The target is the Gp37 protein, or possibly one domain of it. The site in question brings together helices, strands and a loop, mixing aromatic and aliphatic side chains with charged ones.

Target sequence: MTSSDALIEPRDASALERIEDTIVAALREGVSGTVKVDAFPADVMTYDFAGLDAAALVHYKGSSFRGRAGPASIDQSRRMNFAIVLLIRNLRGHRGAYHALEDIRLALQGVAFDGAGPAEIVSDALISEVEGQWRWEIVIGLDAPAIARHRRTPAAAMRPMVHTSPPTSQS

Starting binder, a 76-residue minibinder: MTAKEFLKEAIKMDGEELLDFLYDYMEEIKGDEEAVDDLLDEMFDLYEELKKEGDKEGMRKVFLMIDEFMKFFLHQ

Predicted starting complex, target first:
């Protein structure tokens, strides 16, 4: 245990939390004020619409990781997926859902969030209807590097590494 | 053809036949905002009607049509 700073220092929001927060902020700027925007709640069935008929709720859906940039690197590339779940309740003339889905796409497509992206639309789909609550899901993908924190202690492992500048080595 | 007339016939179909009929109709009404809105509204109304009747198969078909509708008009 070379340091206890992880136990002493207050923790900042994780990278995922920061990205999620910026997605939420972008949606709040880009969709109609008739759509409530939040991070995905613990219990969506009791979500408080605050008098609105629609909500867009953001959550991290997972990542795929791919190996890596060069022979000495343990860093990876990462494709993060975030879902925007659009909830619509009891709307007459469900054109509101149609417009909200388009507004969500336009607010997010091509935007970088805390250095990840630019966002690509991965999919959208109608997911379910439960007790008059209609649910759509839009998934966006963000690319970012996944940088390793741990490095090999220099001992034996460092000697095999080449000191030249890394070229674009895998073509 | 109105959205009600379309849906009355569409609900009798299934599978690829249903999808072909739906896509032909959506292409026909493309660019007519009122007709597009009418189709969407009528699909939701039909879904609620089928739900009250307990018609699970009809509900599945209408759910599919709504999903395809959103994909068609959002993606062009």
């Amino acid at each position: 245990m070379t340091s206890s700073d992880a136990l002493i220092e207050p923790r900042d929001a994780s990278a995922l939390e920061r990205i999620e927060d910026t997605i939420v902020a972008a949606l709040r700027e880009g969709v109609s004020g008739t759509v409530k925007v939040d991070a995905f709640p613990a219990d969506v069935m009791t979500y408080d619409f605050a008098g609105l008929d629609a909500a867009a709720l953001v959550h991290y859906k997972g990542s795929s990781f791919r190996g890596r940039a060069g022979p000495a690197s343990i860093d990876q590339s990462r494709r993060m997926n975030f879902a925007i779940v659009l909830l619509i309740r009891n709307l007459r003339g469900h054109r509101g859902a149609y417009h909200a889905l388009e507004d969500i796409r336009l607010a997010l497509q091509g935007v970088a969030f805390d250095g990840a992206g630019p966002a690509e639309i991965v999919s959208d789909a109608l997911i379910s209807e439960v007790e008059g609550q209609w649910r759509w899901e839009i998934v966006i993908g963000l690319d970012a590097p996944a940088i390793a924190r741990h490095r090999r202690t220099p001992a034996a492992a460092m000697r095999p590494m080449v000191h030249t500048s890394p070229p674009t080595s895998q073509s | 053809m109105t959205a009600k007339e379309f849906l009355k016939e569409a609900i009798k179909m299934d599978g690829e036949e249903l999808l072909d009929f739906l896509y032909d109709y959506m292409e026909e009404i493309k660019g007519d905002e009122e007709a597009v809105d009418d189709l969407l509204d009528e699909m939701f109304d039909l879904y609620e009607e089928l739900k009250k009747e307990g018609d699970k198969e009809g509900m599945r078909k209408v759910f599919l049509m709504i999903d395809e509708f959103m994909k068609f008009f959002l993606h062009q």

Nothing here has been made or tested, so every structure and binding effect is a prediction. Each trial mutates the binder and compares it with the baseline, the best design so far. That is initially the starting design, which has no reliable modelled position on the target.

The first trial changes H to N at position 75, in binder helix 4, and the predicted interaction with the target is about the same. Neither version docks convincingly, so there are no contacts to compare. H75 stays.

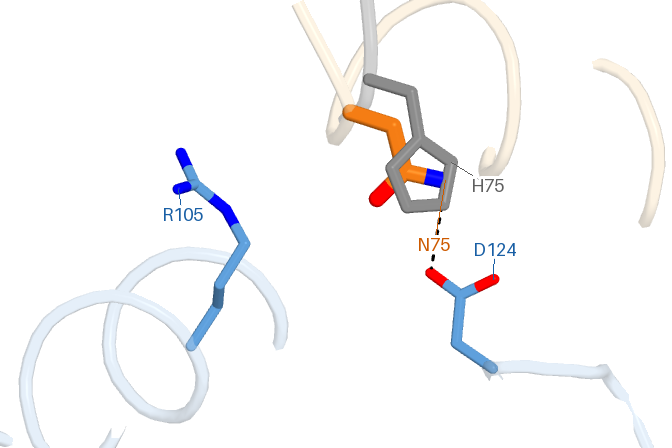
H to N at position 75 near target R105 and D124, with the old side chain gray, the new one orange and target residues blue. The close-ups each come from a single predicted structure, whose polar contacts are dashed; the description keeps to bonds found in a majority of the models.

Y to R at position 47, in helix 3, is worth a look, because it impairs predicted binding. An aromatic ring gives way to a flexible, positive side chain, but with both placements uncertain, the cause is unclear. Y47 stays.

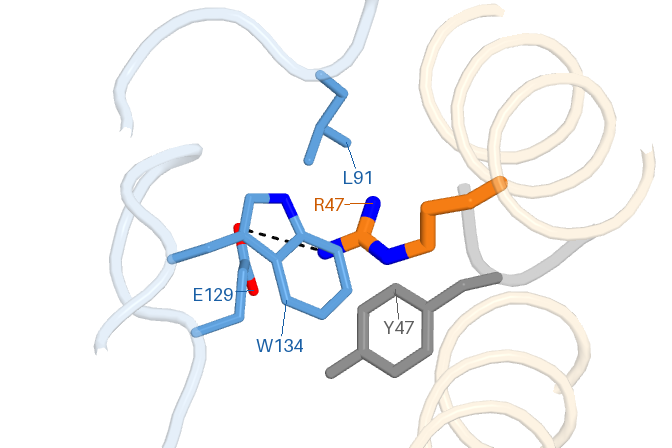
Y to R at position 47, with target L91, E129 and W134.

F to L at position 73, in helix 4, comes out stronger than the baseline in the prediction. The binder now has a credible pose, with L73 resting against target Y98. The smaller, more flexible leucine may fit beside that ring more easily. This becomes the baseline.

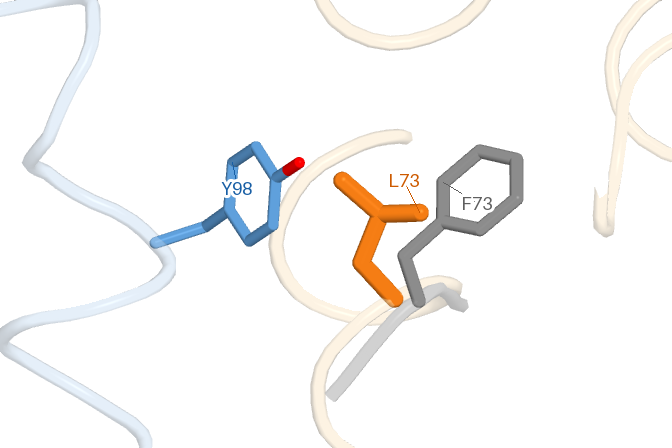
F to L at position 73, with target Y98.

With E to K at position 9, in helix 1, predicted engagement of the target is essentially unchanged. Neither residue keeps up a contact with the target, which probably explains why reversing the charge matters so little. E9 stays.

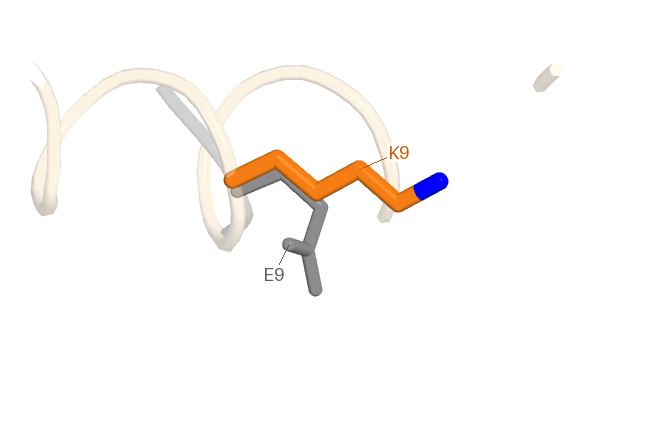
E to K at position 9, with no target residue near enough to draw.

The next trial combines F to R at position 44 and K to F at 51, in helix 3, with K to S at 71, in helix 4. The predicted interaction is greatly weakened, and the binder loses its defined pose. In the baseline, F44 nestles against target H94, W134 and W136, K51 forms a salt bridge with E129, and K71 lies against D124 and A125. A charge among aromatic rings could be costly, as could losing either lysine, but the effects can't be separated. All three mutations are dropped.

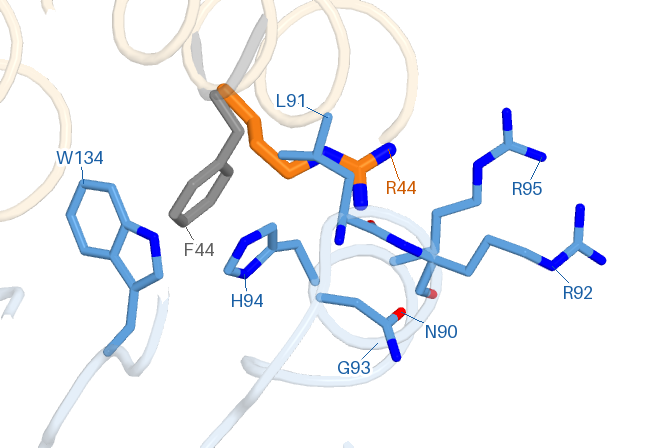
F to R at position 44, with the variant laid onto the earlier pose near target L91, H94, R95 and W134.

D to P at position 37 and E to D at 48, in helix 3, together with D to E at 67, in helix 4, hardly move predicted binding. Proline gives up a hydrogen bond to target Y98 and only grazes it. D48 no longer sits close to the target's like-charged E129, and just brushes L91. E67 keeps the aspartate's packing and backbone hydrogen bond with target L126, while also reaching W136. Gains and losses may cancel, and the baseline stands.

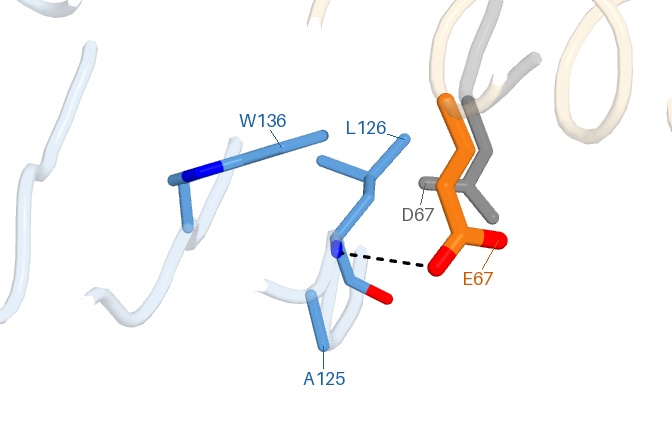
D to E at position 67, with target A125, L126 and W136.

Next come K to N at position 12, M to L at 26 and L to E at 64, in helices 1, 2 and 4. Against the baseline, predicted binding is stronger. None of these positions holds a lasting contact with the target before or after, so the interface offers no explanation. The effect might run through the binder's own fold, and no single mutation can take the credit. All three are carried forward.

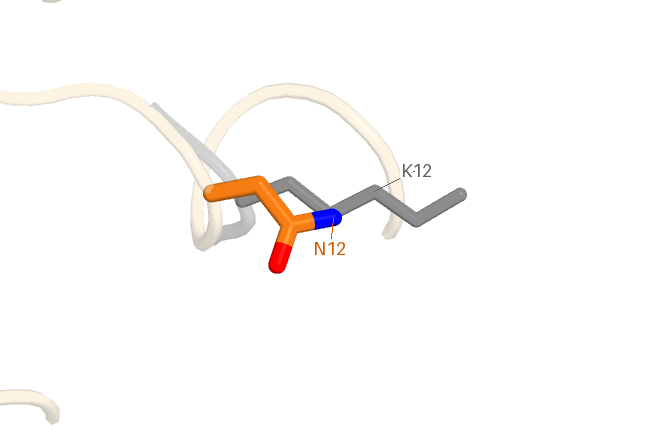
K to N at position 12, with no target residue close enough to show.

With L back to F at position 73, predicted engagement wanes. Leucine leans on target Y98, whereas phenylalanine finds no stable contact. This agrees with the earlier swap and suggests that fit counts for more than size here. L73 stays.

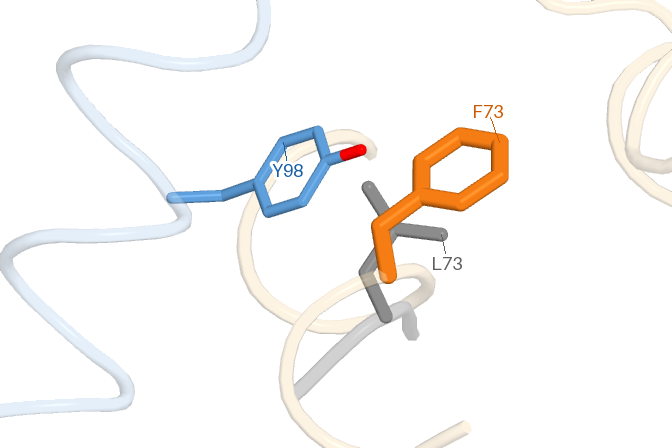
L to F at position 73, with target Y98.

In the variant with I to V at position 66, in helix 4, the modelled interaction is weakened. Isoleucine touches target L126, W134 and W136. Valine, one carbon smaller, loses W136, and binder H75 also loses its hydrogen bond to target D124. This hydrophobic patch seems to need isoleucine's exact shape, and I66 is kept.

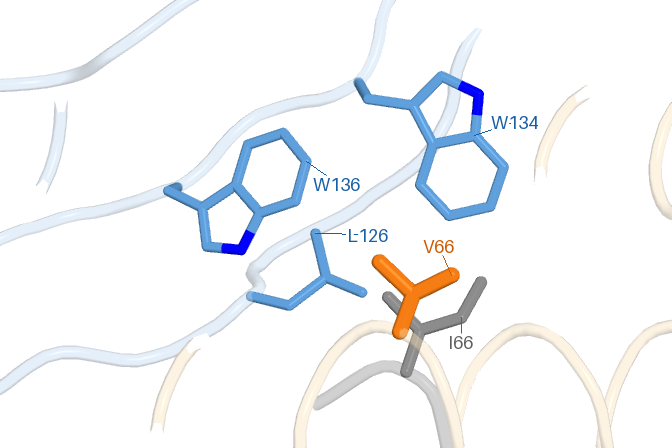
I to V at position 66, with target L126, W134 and W136.

D to F at position 37 deserves a look, because it greatly improves predicted binding. In this baseline, the aspartate forms a salt bridge with target R95. Phenylalanine instead packs against R95 and Y98, while binder K71 gains a hydrogen bond to the backbone of target D124 and binder L74 settles against that same residue. An exposed salt bridge competes with water, so nonpolar contact and better seating of helix 4 may be worth more. F37 joins the baseline.

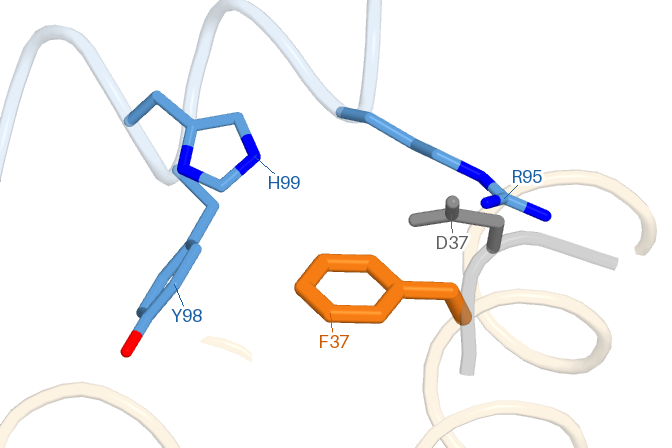
D to F at position 37, with target R95, Y98 and H99.

F to E at position 37, set against this new baseline, is predicted to be far weaker. Glutamate lies along target R95 and restores the salt bridge, but the Y98 contact goes, as do the new links from binder K71 and L74 to target D124. An acid appears to suit this spot poorly, even with an arginine to pair with. F37 stays.

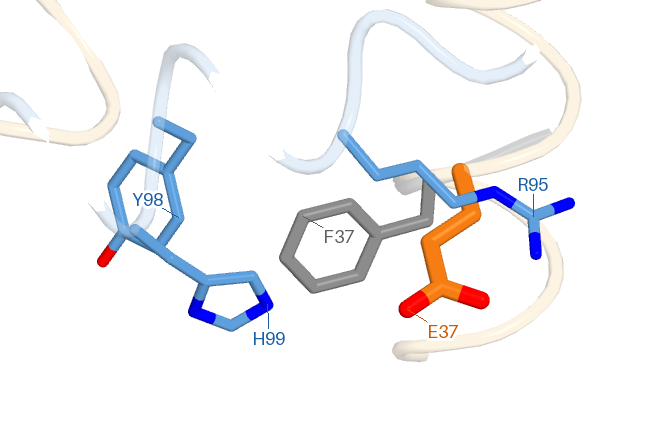
F to E at position 37, with target R95, Y98 and H99.

When E to K at position 9 is tried on the current baseline, predicted engagement again holds about level. The position still has no persistent contact with the target, and E9 remains.

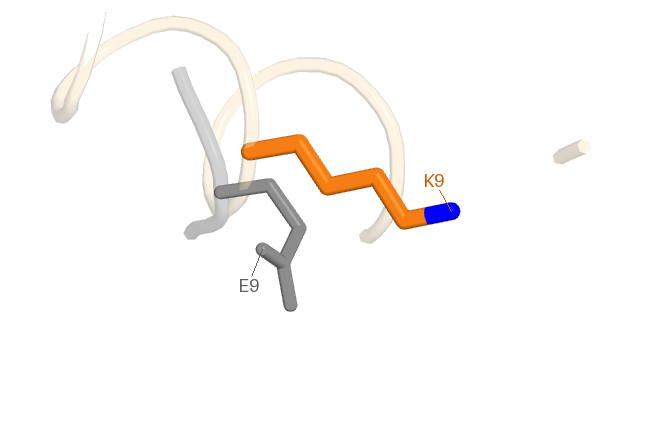
E to K at position 9, with no target residue within drawing range.

With K to I at position 71, the predicted interaction is sharply weakened. Lysine lies against target D124 and hydrogen bonds to its backbone, while isoleucine, with no side-chain donor, scarcely reaches it. Binder F63 also loses target I127, although binder F37 picks up H99. The lost hydrogen bond is a plausible part of the cost, and K71 is kept.

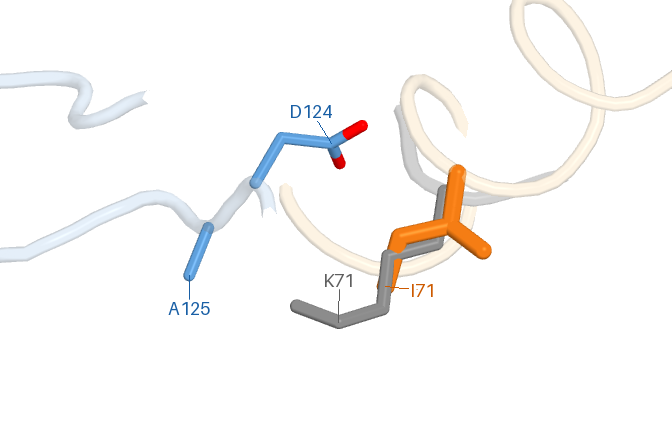
K to I at position 71, with target D124 and A125.

F to L at position 37 merits a look, as it improves predicted binding. Where phenylalanine packed against target R95 and Y98, leucine only skims R95. Binder D41 gains contact with target L91, while binder K71 stops packing on D124 but keeps its hydrogen bond. Leucine's own contacts don't explain the gain, though a smaller nonpolar residue may let helix 3 sit better. L37 enters the baseline.

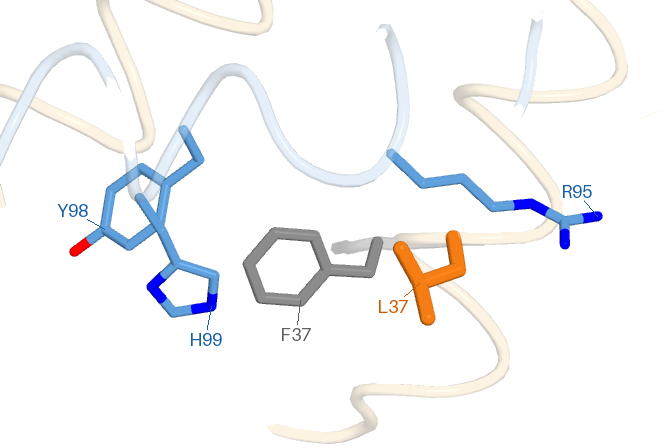
F to L at position 37, with target R95, Y98 and H99.

L to F at position 40, in helix 3, with D to N at 67 and L to V at 73, is much weaker than the baseline in the prediction. L40 touches target H94 and R95, whereas F40 touches H94, A97, Y98 and W136. N67 keeps the contacts with target L126, and V73 still meets Y98. The pose shifts, however, and binder D41, F63 and M70 lose target L91, W134 and A97, respectively. The bulkier F40 may be pushing its neighbors aside, but it isn't tested alone. None of these mutations is kept.

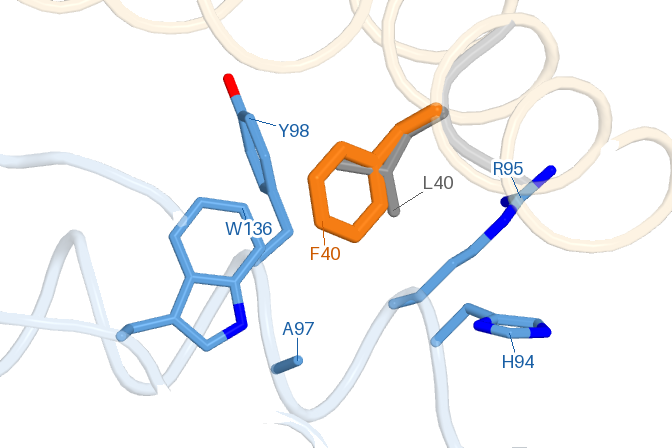
L to F at position 40, with the old binder laid onto the new pose near target H94, R95, A97, Y98 and W136.

With K to R at position 71, modelled engagement falls off. Arginine retains the backbone hydrogen bond to target D124 and adds packing and a salt bridge there, but binder D41 loses target L91. The local contacts don't account for the decline, so perhaps the larger side chain disturbs how the binder sits. K71 stays.

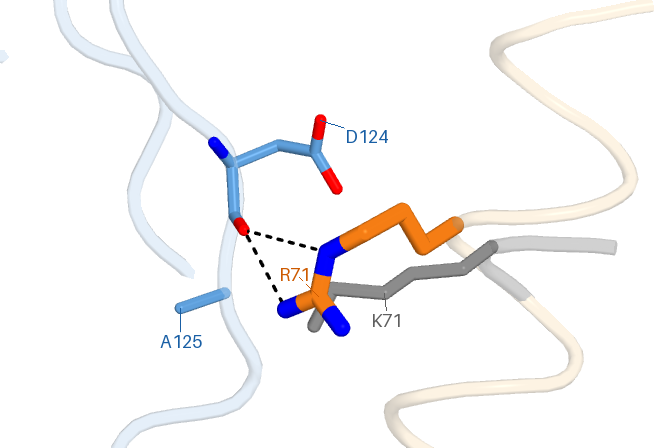
K to R at position 71, with target D124 and A125.

In the variant with I to F at position 66, the predicted interaction is greatly weakened. Like valine, phenylalanine keeps target L126 and W134 but loses W136. Binder V36 and L37 gain contact with target Y98, while binder L40, M70 and L74 lose R95, A97 and Y98, respectively. With both a smaller and a larger residue faring worse, shape looks decisive, and I66 stays.

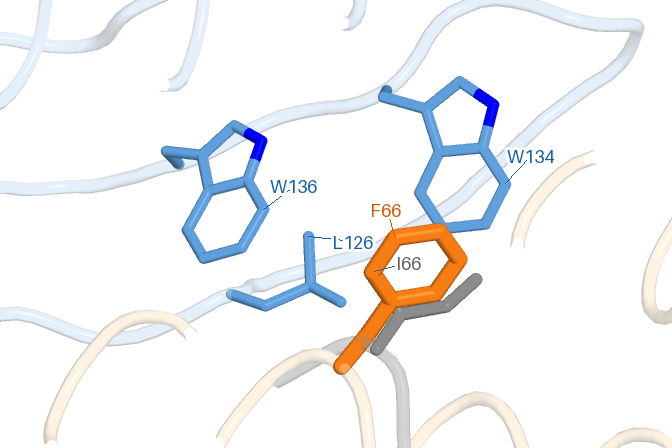
I to F at position 66, with target L126, W134 and W136.

The best design overall carries N12, L26, L37, E64 and L73. It has a confidently modelled interface and is predicted to bind far better than the start.

Final sequence: MTAKEFLKEAINMDGEELLDFLYDYLEEIKGDEEAVLDLLDEMFDLYEELKKEGDKEGMRKVFEMIDEFMKFLLHQ

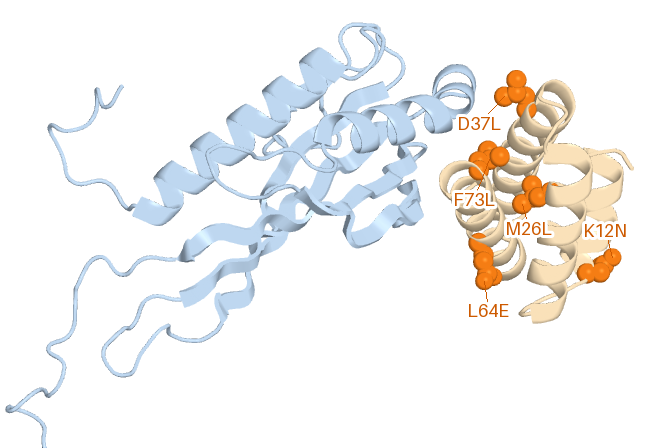
The final complex, with the target pale blue, the binder pale orange and side chains that differ from the start as orange spheres.

For this target, the predictions favor a closely fitted hydrophobic face on binder helices 3 and 4. L40 and F44 cover target H94, while F44, Y47, F63 and I66 surround W134. F63 also lies along target L126 to S128, and M70, L73 and L74 gather around Y98. Isoleucine is preferred at 66, where it reaches target W136, and leucine beats phenylalanine at both 37 and 73.

Polar contacts border that face. Binder D41 pairs with target R95, Y47 and K51 engage E129, and H75 hydrogen bonds to D124. D67 and K71 bond to the target backbone at L126 and D124, with lysine the best residue tried at 71. Many of these positions were never varied alone, so their preferences are less certain. The predictions argue against an acid at 37, valine or phenylalanine at 66, arginine at 47 or 71, and isoleucine at 71, and against assuming that an extra salt bridge or a bigger side chain will help.